Designing a minibinder against Bacillus thioredoxin

The binder covers a surface of Bacillus thioredoxin where a helix meets neighbouring loops. This patch offers methionines and other nonpolar side chains, exposed backbone groups that can form hydrogen bonds, and a scattering of charges. The structures and binding effects described here are all computed predictions, and none rests on an experiment.

Target sequence: MKVIKFKQNACRPCQMLENFHTFELGVEPDITYNLSNGDDESINAAMKFGIMAAPVLVLVDDDENEIERIVGFDGKQDLIRDMFLKAGRIEG

Starting binder, 92 residues: NELLRYAERLARELEEYAGESRTFLLIIKRLVRKGVDEREIFRMMRRIERILERAAEEGMEPEEAYRRARRRFVRFLRRLGYSSVEDEDEED

Predicted complex (target, then binder):
């Protein structure tokens, strides 16, 4: 399982999410798409997963099929921790 | 121009449900650049707007309103071949 993060520039919840997983959980997503870069890969990924806003975390299986997603940051810190635990990126 | 102004207005409305929503606008711009029929894009956006209007009239929870809007958006992208998201909703 992998964790994919979608973010944008000038996005306060995106910065709060990044601070949380980086400094409180000590973990990084397996893939990060910054949609403000406007590159084909990031936009194609956003279309593939139906991303309308940022931030979004998506837990995927080994075939990149979506298992679950978390939209936004506020009030979702426990869910975010659980997602990284499920992916095996942090230890319980 | 008119399509992009509509997309921008709809993106701002979506922020009330999902935080930073510029991703939606970025995808609309990409669809235009790819040559997708603008009348089809307008029609899809109008359906999303009606979903949000009905949700507001019914006092629907913001997360449920967002999920319905996203489902409509994903269905459009899947019809065009840009999204392969499988979801747990009862229909595509």
């Amino acid at each position: 399982m992998k964790v994919i993060k979608f973010k944008q520039n000038a996005c306060r919840p995106c910065q709060m999410l990044e601070n949380f997983h980086t400094f409180e959980l000590g973990v990084e997503p397996d893939i990060t798409y910054n949609l403000s870069n406007g590159d084909d890969e990031s936009i194609n990924a956003a279309m593939k997963f139906g991303i309308m806003a940022a931030p979004v975390l998506v837990l995927v299986d080994d075939d990149e099929n979506e298992i679950e997603r978390i939209v936004g940051f506020d009030g979702k810190q426990d869910l975010i921790r659980d997602m990284f635990l499920k992916a095996g990126r942090i230890e319980g | 121009n008119e399509l992009l102004r509509y997309a921008e207005r709809l993106a701002r409305e979506l922020e009330e449900y999902a935080g930073e929503s510029r991703t939606f606008l970025l995808i609309i711009k990409r669809l235009v650049r790819k040559g997708v029929d603008e009348r089809e894009i307008f029609r899809m956006m109008r359906r999303i707007e009606r979903i949000l209007e009905r949700a507001a009239e019914e006092g629907m929870e913001p997360e449920e309103a967002y999920r319905r809007a996203r489902r409509r958006f994903v269905r459009f992208l899947r019809r065009l071949g840009y999204s392969s998201v499988e979801d747990e909703d009862e229909e595509d």

At the start, the binder meets the target mainly through helix 2, helix 4 and the loop that forms its tail. Each variant is made from the running best, initially the starting design, and is compared with it.

Variant 1. What does K34->G + V85->L do? Binder K34, in helix 2, has no steady contact with the target, while V85, in the tail, rests against target F49.

Prediction: The pair is predicted to be damaging and is dropped. The binder can no longer be placed with confidence. Glycine may loosen the helix, or leucine may fit poorly beside target F49, but the effects cannot be separated.

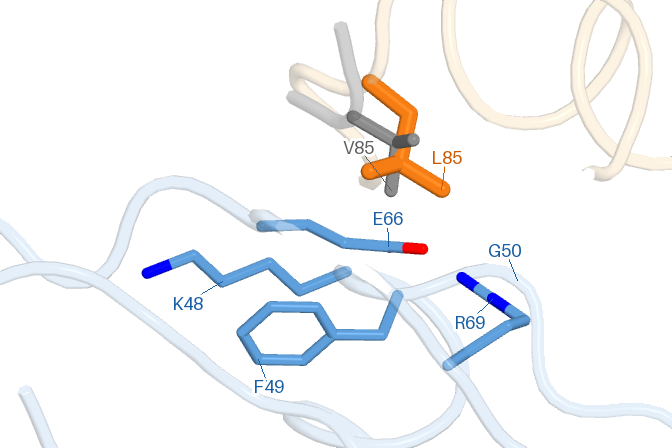
Binder V85->L near target K48, F49 and R69, with the old side chain gray, the new one orange and target residues blue. These views use one predicted model apiece and draw its polar contacts as dashes; the text counts only contacts that most of the models share.

Variant 2. How does E20->D fare? In helix 2, binder E20 touches target C11, and its backbone hydrogen-bonds to that of target A54.

Prediction: The edit is predicted to be tolerated, and the running best stays. D20 keeps the backbone bond but leaves target C11, and binder L14 loses target M52. The lost packing seems to matter little here.

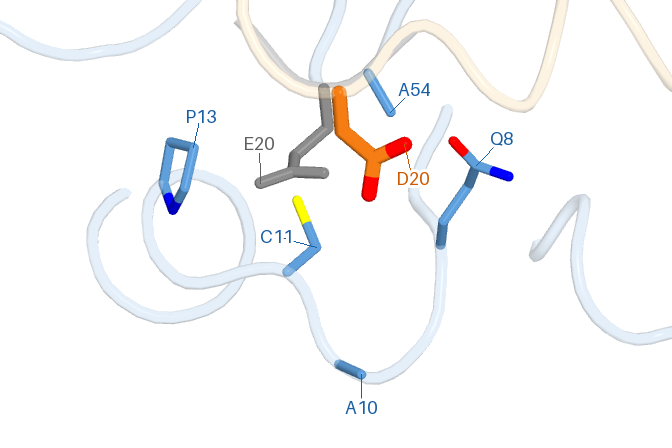
Binder E20->D beside target C11, P13 and A54.

Variant 3. What follows from F24->M? Binder F24, in helix 2, lies against target M52, and their backbones share a hydrogen bond.

Prediction: The modelled interface holds level, and the edit is not kept. M24 retains the backbone bond without the packing, which suggests that the aromatic ring is dispensable in this design.

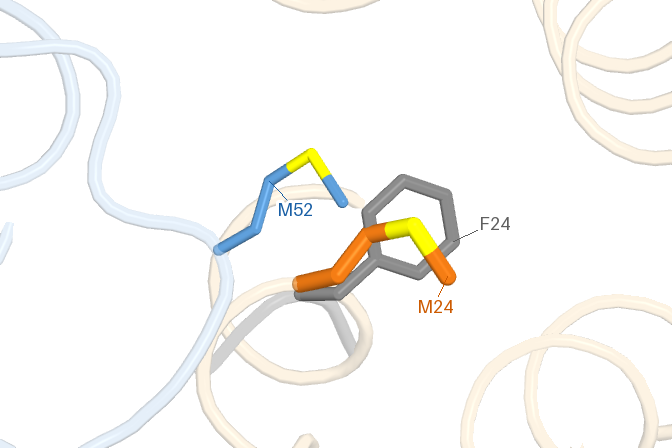
Binder F24->M next to target M52.

Variant 4. What happens with S21->G? Binder S21, early in helix 2, only grazes target Q8, M52 and A53.

Prediction: The modelled interface deteriorates, so serine stays. No reliable placement emerges, and such faint contacts do not explain why. Glycine's extra backbone freedom may be unhelpful in this particular surrounding sequence.

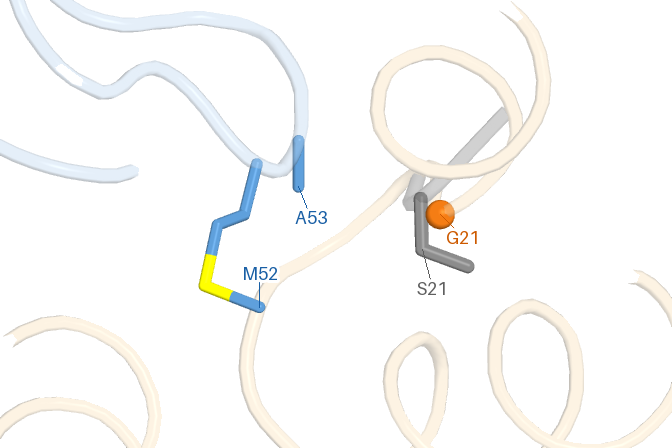
Binder S21->G near target M52 and A53.

Variant 5. Does E63->D make a difference? Binder E63, in helix 4, forms a salt bridge with target K76.

Prediction: The shorter acid is predicted to be tolerated, leaving the running best unchanged. D63 still reaches target K76, and the preserved charge pair probably accounts for the similar result.

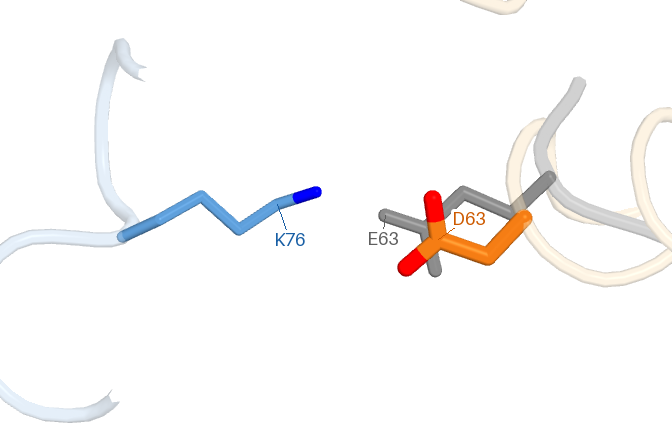
Binder E63->D with target K76.

Variant 6. What is the effect of E20->V + V85->W? Binder E20 touches target C11 and bonds backbone to backbone with target A54, while binder V85 meets target F49.

Prediction: Together they are predicted to be damaging, and neither is kept. The binder's position becomes uncertain. Branched valine may suit the start of a helix poorly, or tryptophan may crowd the tail's contact.

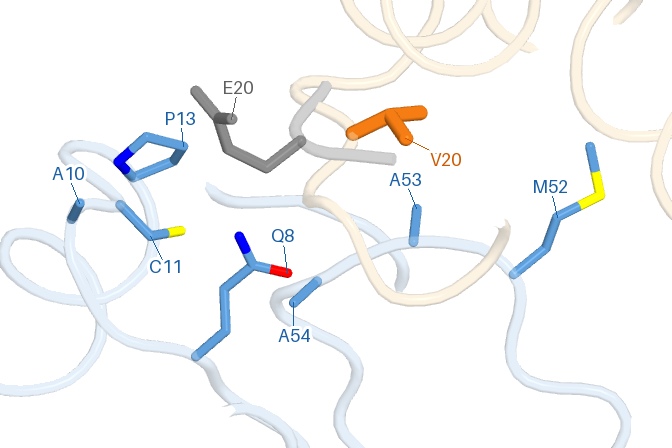
Binder E20->V among target C11, P13, M52 and A54.

Variant 7. How does the design respond to E15->D + R22->I? Binder E15, in helix 1, makes no lasting target contact, and R22, in helix 2, brushes target Q8, N9 and A10.

Prediction: The modelled interface deteriorates, and the running best stands. There is no dependable pose to inspect. Isoleucine's side chain cannot hydrogen-bond to this partly polar loop, a possible cause, though neither edit is tested alone.

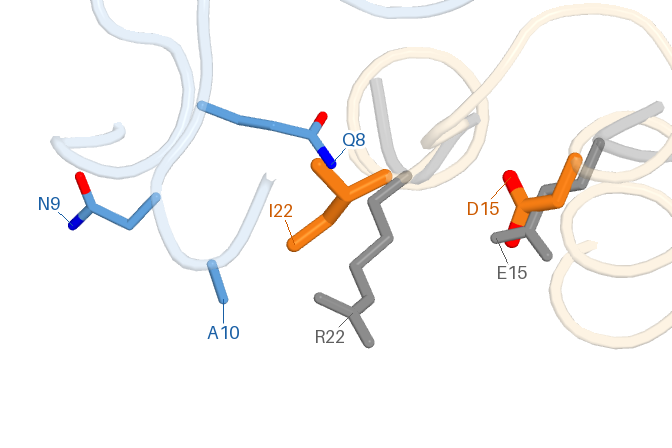
Binder R22->I + E15->D, shown with target Q8, N9 and A10.

Variant 8. What comes of L31->H + S84->T + E88->Q? Binder L31, in helix 2, lightly touches target M47. In the tail, S84 skims target K48, and binder E88 has no regular target partner.

Prediction: This set is predicted to be severely damaging and is discarded. The binder finds no convincing placement. A polar histidine near target M47 could disturb nonpolar packing, but the tail edits may share the blame.

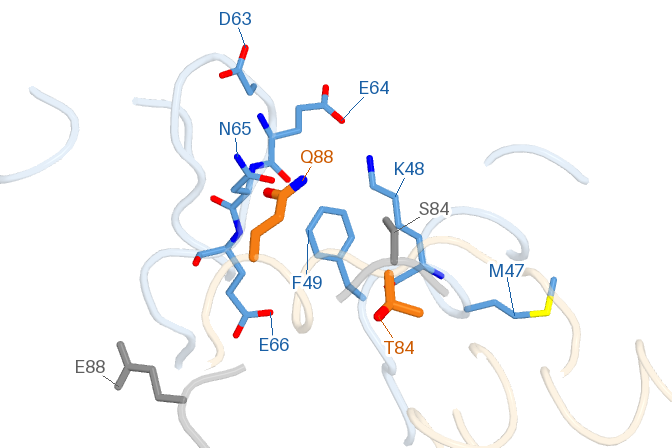
Binder S84->T + E88->Q, laid onto the earlier design's pose, with target K48, F49 and D63 to E66.

Variant 9. Where does A18->I + G19->M lead? Both sit in the binder loop before helix 2. A18 makes glancing contact with target A53, A54 and V71, and binder G19 with target A54.

Prediction: The modelled interface deteriorates, so the small residues remain. The new contacts cannot be read reliably. The turn may lack room for larger side chains, or may need a backbone shape that glycine adopts easily.

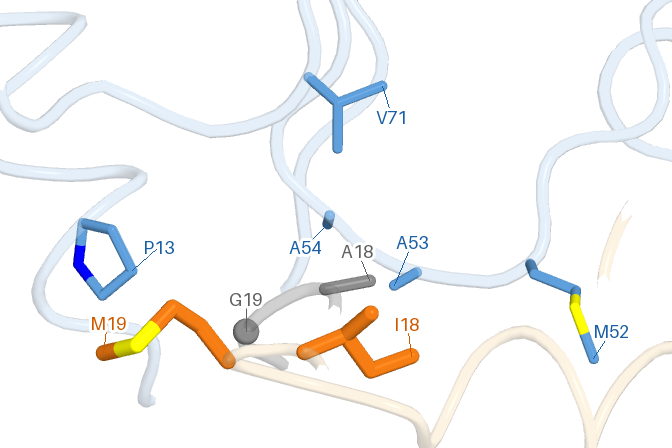
Binder A18->I + G19->M near target A53, A54 and V71.

Variant 10. What about T23->M + E88->F? Binder T23, in helix 2, hydrogen-bonds to target Q8 through backbone and side chain, and nestles against target L35, I51, M52 and A53. Binder E88 has no steady hold on the target.

Prediction: The combination is predicted to be damaging and is set aside. Its pose is unresolved. Methionine is longer than threonine and lacks the hydroxyl, a plausible cost, although the tail's new phenylalanine may contribute.

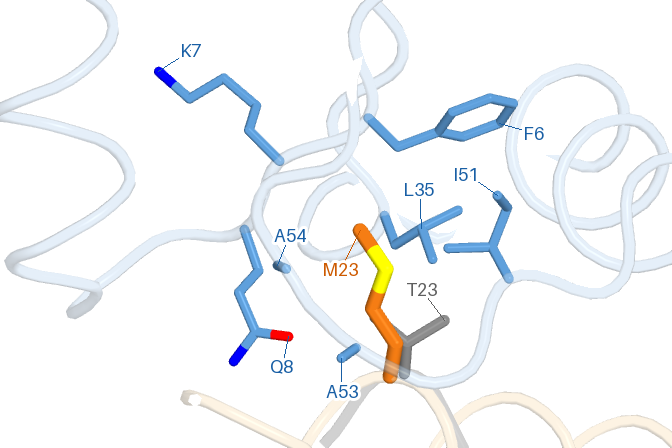
Binder T23->M among target Q8, L35, I51 and A53.

Variant 11. What does R30->Y + R72->E do? Binder R30, in helix 2, lies against target D40 and I43 and forms a salt bridge with that aspartate. Binder R72, in helix 4, makes no consistent target contact.

Prediction: The pair is predicted to be advantageous and becomes the running best. Y30 gives up the salt bridge but covers target D40, I43 and now M47. Binder E72 stays unengaged, and I27 loses target A46. The ring probably suits this largely nonpolar helix face, though the charge reversal at binder position 72 could also help.

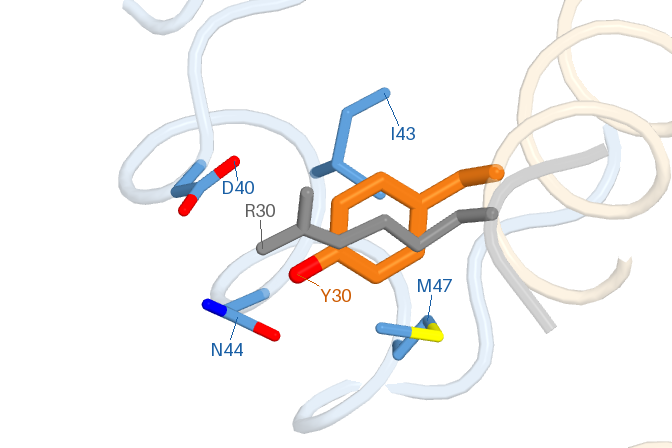
Binder R30->Y beside target D40, I43, N44 and M47.

Variant 12. How does E20->A + K34->E fare? Binder E20 now touches target C11 and P13 and retains its backbone bond to target A54. Binder K34 still lacks a target partner.

Prediction: The modelled interface deteriorates, and the pair is dropped. Yet A20 keeps the same contacts, E34 gains none, binder S21 settles against target A53, and the backbone of binder R22 bonds to target Q8. The contacts do not explain the decline.

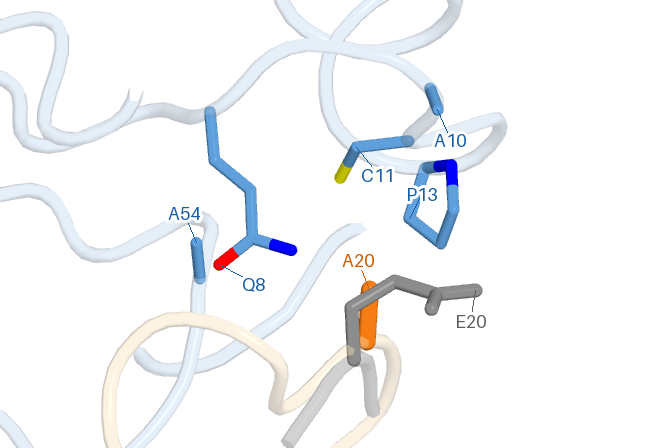
Binder E20->A near target Q8, C11, P13 and A54.

Variant 13. What happens with T23->W + L31->W? Binder T23 bonds to target Q8 and sits against target L35 and I51 to A53, while binder L31 now rests on target M47.

Prediction: The tryptophans are predicted to be damaging and are not kept. W23 reaches target A46 but loses target Q8 and A53, while binder W31 stays on target M47. Binder F24 loses its bond and packing with target M52, and binder L26 leaves target L35. Bulk at either position may wedge helix 2 away.

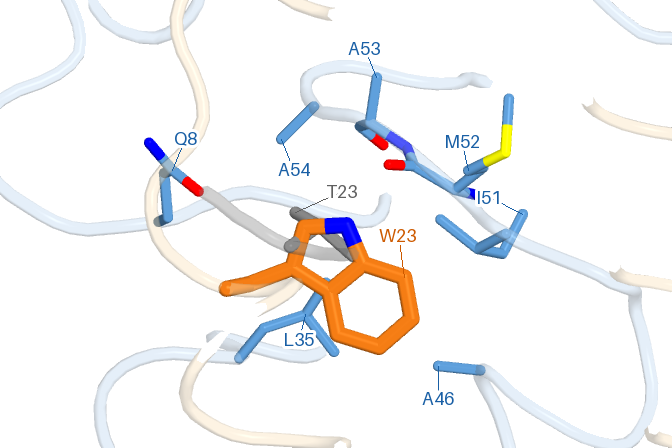
Binder T23->W among target Q8, L35, A46, I51 and M52.

Variant 14. What does K34->E do alone? This binder lysine in helix 2 has no lasting contact with the target.

Prediction: It is predicted to be tolerated, and the running best is unchanged. E34 likewise finds no partner. This suggests that the decline in variant 12 comes from E20->A in that setting, or from the pairing.

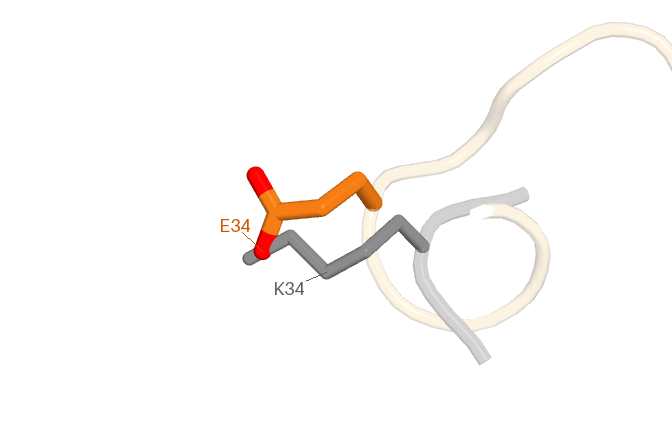
Binder K34->E, with no target residue close enough to draw.

Variant 15. What follows from E15->D + E20->A + S21->G? Binder E15 has no steady target contact. E20 touches target C11 and P13 and shares a backbone bond with target A54, and binder S21 grazes target M52.

Prediction: The modelled interface improves greatly, and all three edits enter the running best. A20 now lies against target M52, while binder D15 and G21 make no steady contact. Binder R22 packs against and hydrogen-bonds to target Q8, and also bonds to the backbone of target N9. Binder T23 loses its backbone bond to target Q8 and its packing with target I51 and A53. Each edit appears earlier in a losing variant, so the gain probably depends on context: together they may let the start of helix 2 settle differently.

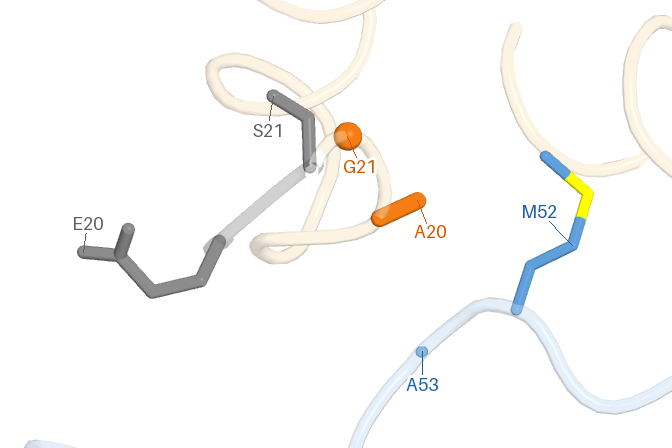
Binder E20->A + S21->G near target M52 and A53, with the old binder laid onto the new pose.

Variant 16. What is the effect of T23->K + S83->G? Binder T23 now touches target L35 and M52 and hydrogen-bonds to target Q8 and the M52 backbone. In the tail, binder S83 bonds to the backbone of target M47 and K48.

Prediction: The pair is predicted to be highly damaging and is discarded. No trustworthy pose remains. Both edits remove a hydroxyl that bonds to the target, and lysine adds length and charge beside nonpolar residues, so either could be responsible.

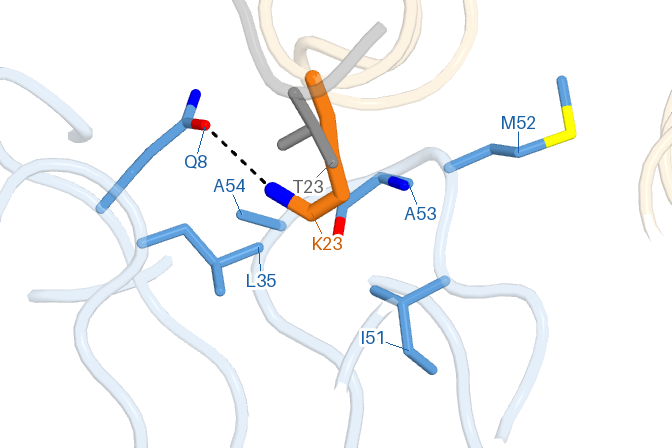
Binder T23->K among target Q8, L35, I51 and M52.

Variant 17. Does E61->S make a difference? Binder E61, in the loop before helix 4, has no regular target partner.

Prediction: The modelled interface is essentially unchanged, and the edit is not carried forward. S61 also stays unengaged, which likely explains the indifference.

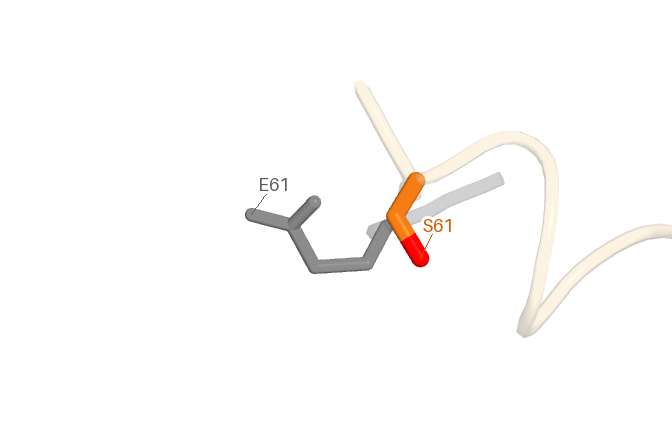
Binder E61->S, with no target residue near enough to show.

Variant 18. How does the design respond to S84->E? In the tail, binder S84 now hydrogen-bonds to the backbone of target K48 through both its own backbone and its side chain.

Prediction: The edit is predicted to be advantageous and joins the running best. E84 keeps the bond between backbones and trades the side-chain bond for packing against target K48, while binder A18 gains contact with target A53. The longer side chain may lie well along the lysine, and opposite charges may help, although no salt bridge is seen.

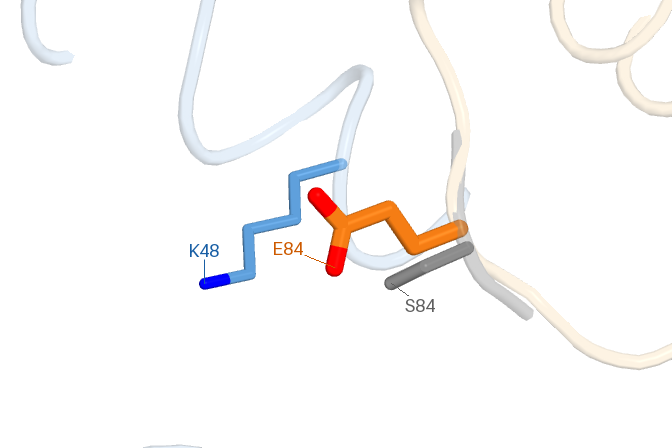
Binder S84->E beside target K48.

Variant 19. What comes of V85->Q? Binder V85, next along the tail, leans on target F49.

Prediction: The modelled interface deteriorates sharply, so valine stays. Q85 still touches target F49 and adds hydrogen bonds to target E66 and R69. Binder L14, L26 and Y66 gain packing with target M52, L35 and A53, respectively. However, binder A18 loses target A53 and its backbone bond to target A54, and binder G19 loses its backbone bond to target Q8. The tail's new bonds may shift the whole binder at the expense of that loop.

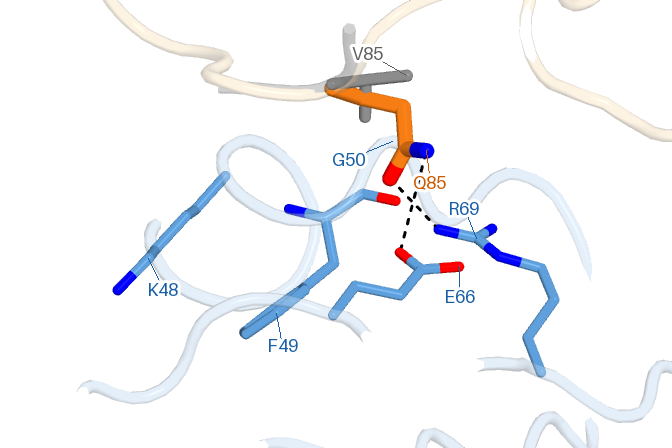
Binder V85->Q near target F49, E66 and R69.

The overall best is variant 18, whose modelled interface is confidently placed and greatly improved over the start. It carries E15->D + E20->A + S21->G + R30->Y + R72->E + S84->E.

Final binder: NELLRYAERLARELDEYAGAGRTFLLIIKYLVRKGVDEREIFRMMRRIERILERAAEEGMEPEEAYRRARREFVRFLRRLGYSEVEDEDEED

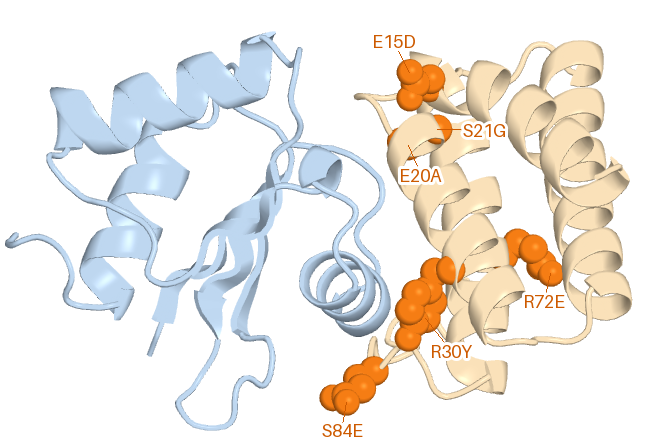
The whole final complex, with the target pale blue, the binder pale orange and side chains that differ from the start as orange spheres.

What does this target want from a binder? The predictions favor nonpolar cover for two target methionines: M52, met by binder A20, T23, F24, R70 and F73, and M47, met by binder I27, Y30, L77 and Y82. Methionine is tolerated at binder position 24. Tyrosine is favored over arginine at 30, though it is tested only alongside R72->E.

Around the start of binder helix 2, the predictions favor small residues from 18 to 21, where the backbone bonds to target A54 and Q8. Binder A20 and G21 are best taken as a set with D15, since variants carrying them separately fare worse. Arginine at 22 and a compact threonine at 23 supply hydrogen bonds to target Q8 and nearby target backbone. In the tail, the favored pattern is serine at 83 for the target backbone, glutamate at 84 beside target K48, and a small nonpolar valine at 85 against target F49.

The predictions argue against glutamine at binder position 85, despite its added hydrogen bonds. Less firmly, because these edits come in combinations, they also argue against bulkier side chains at 18, 19, 23 and 85.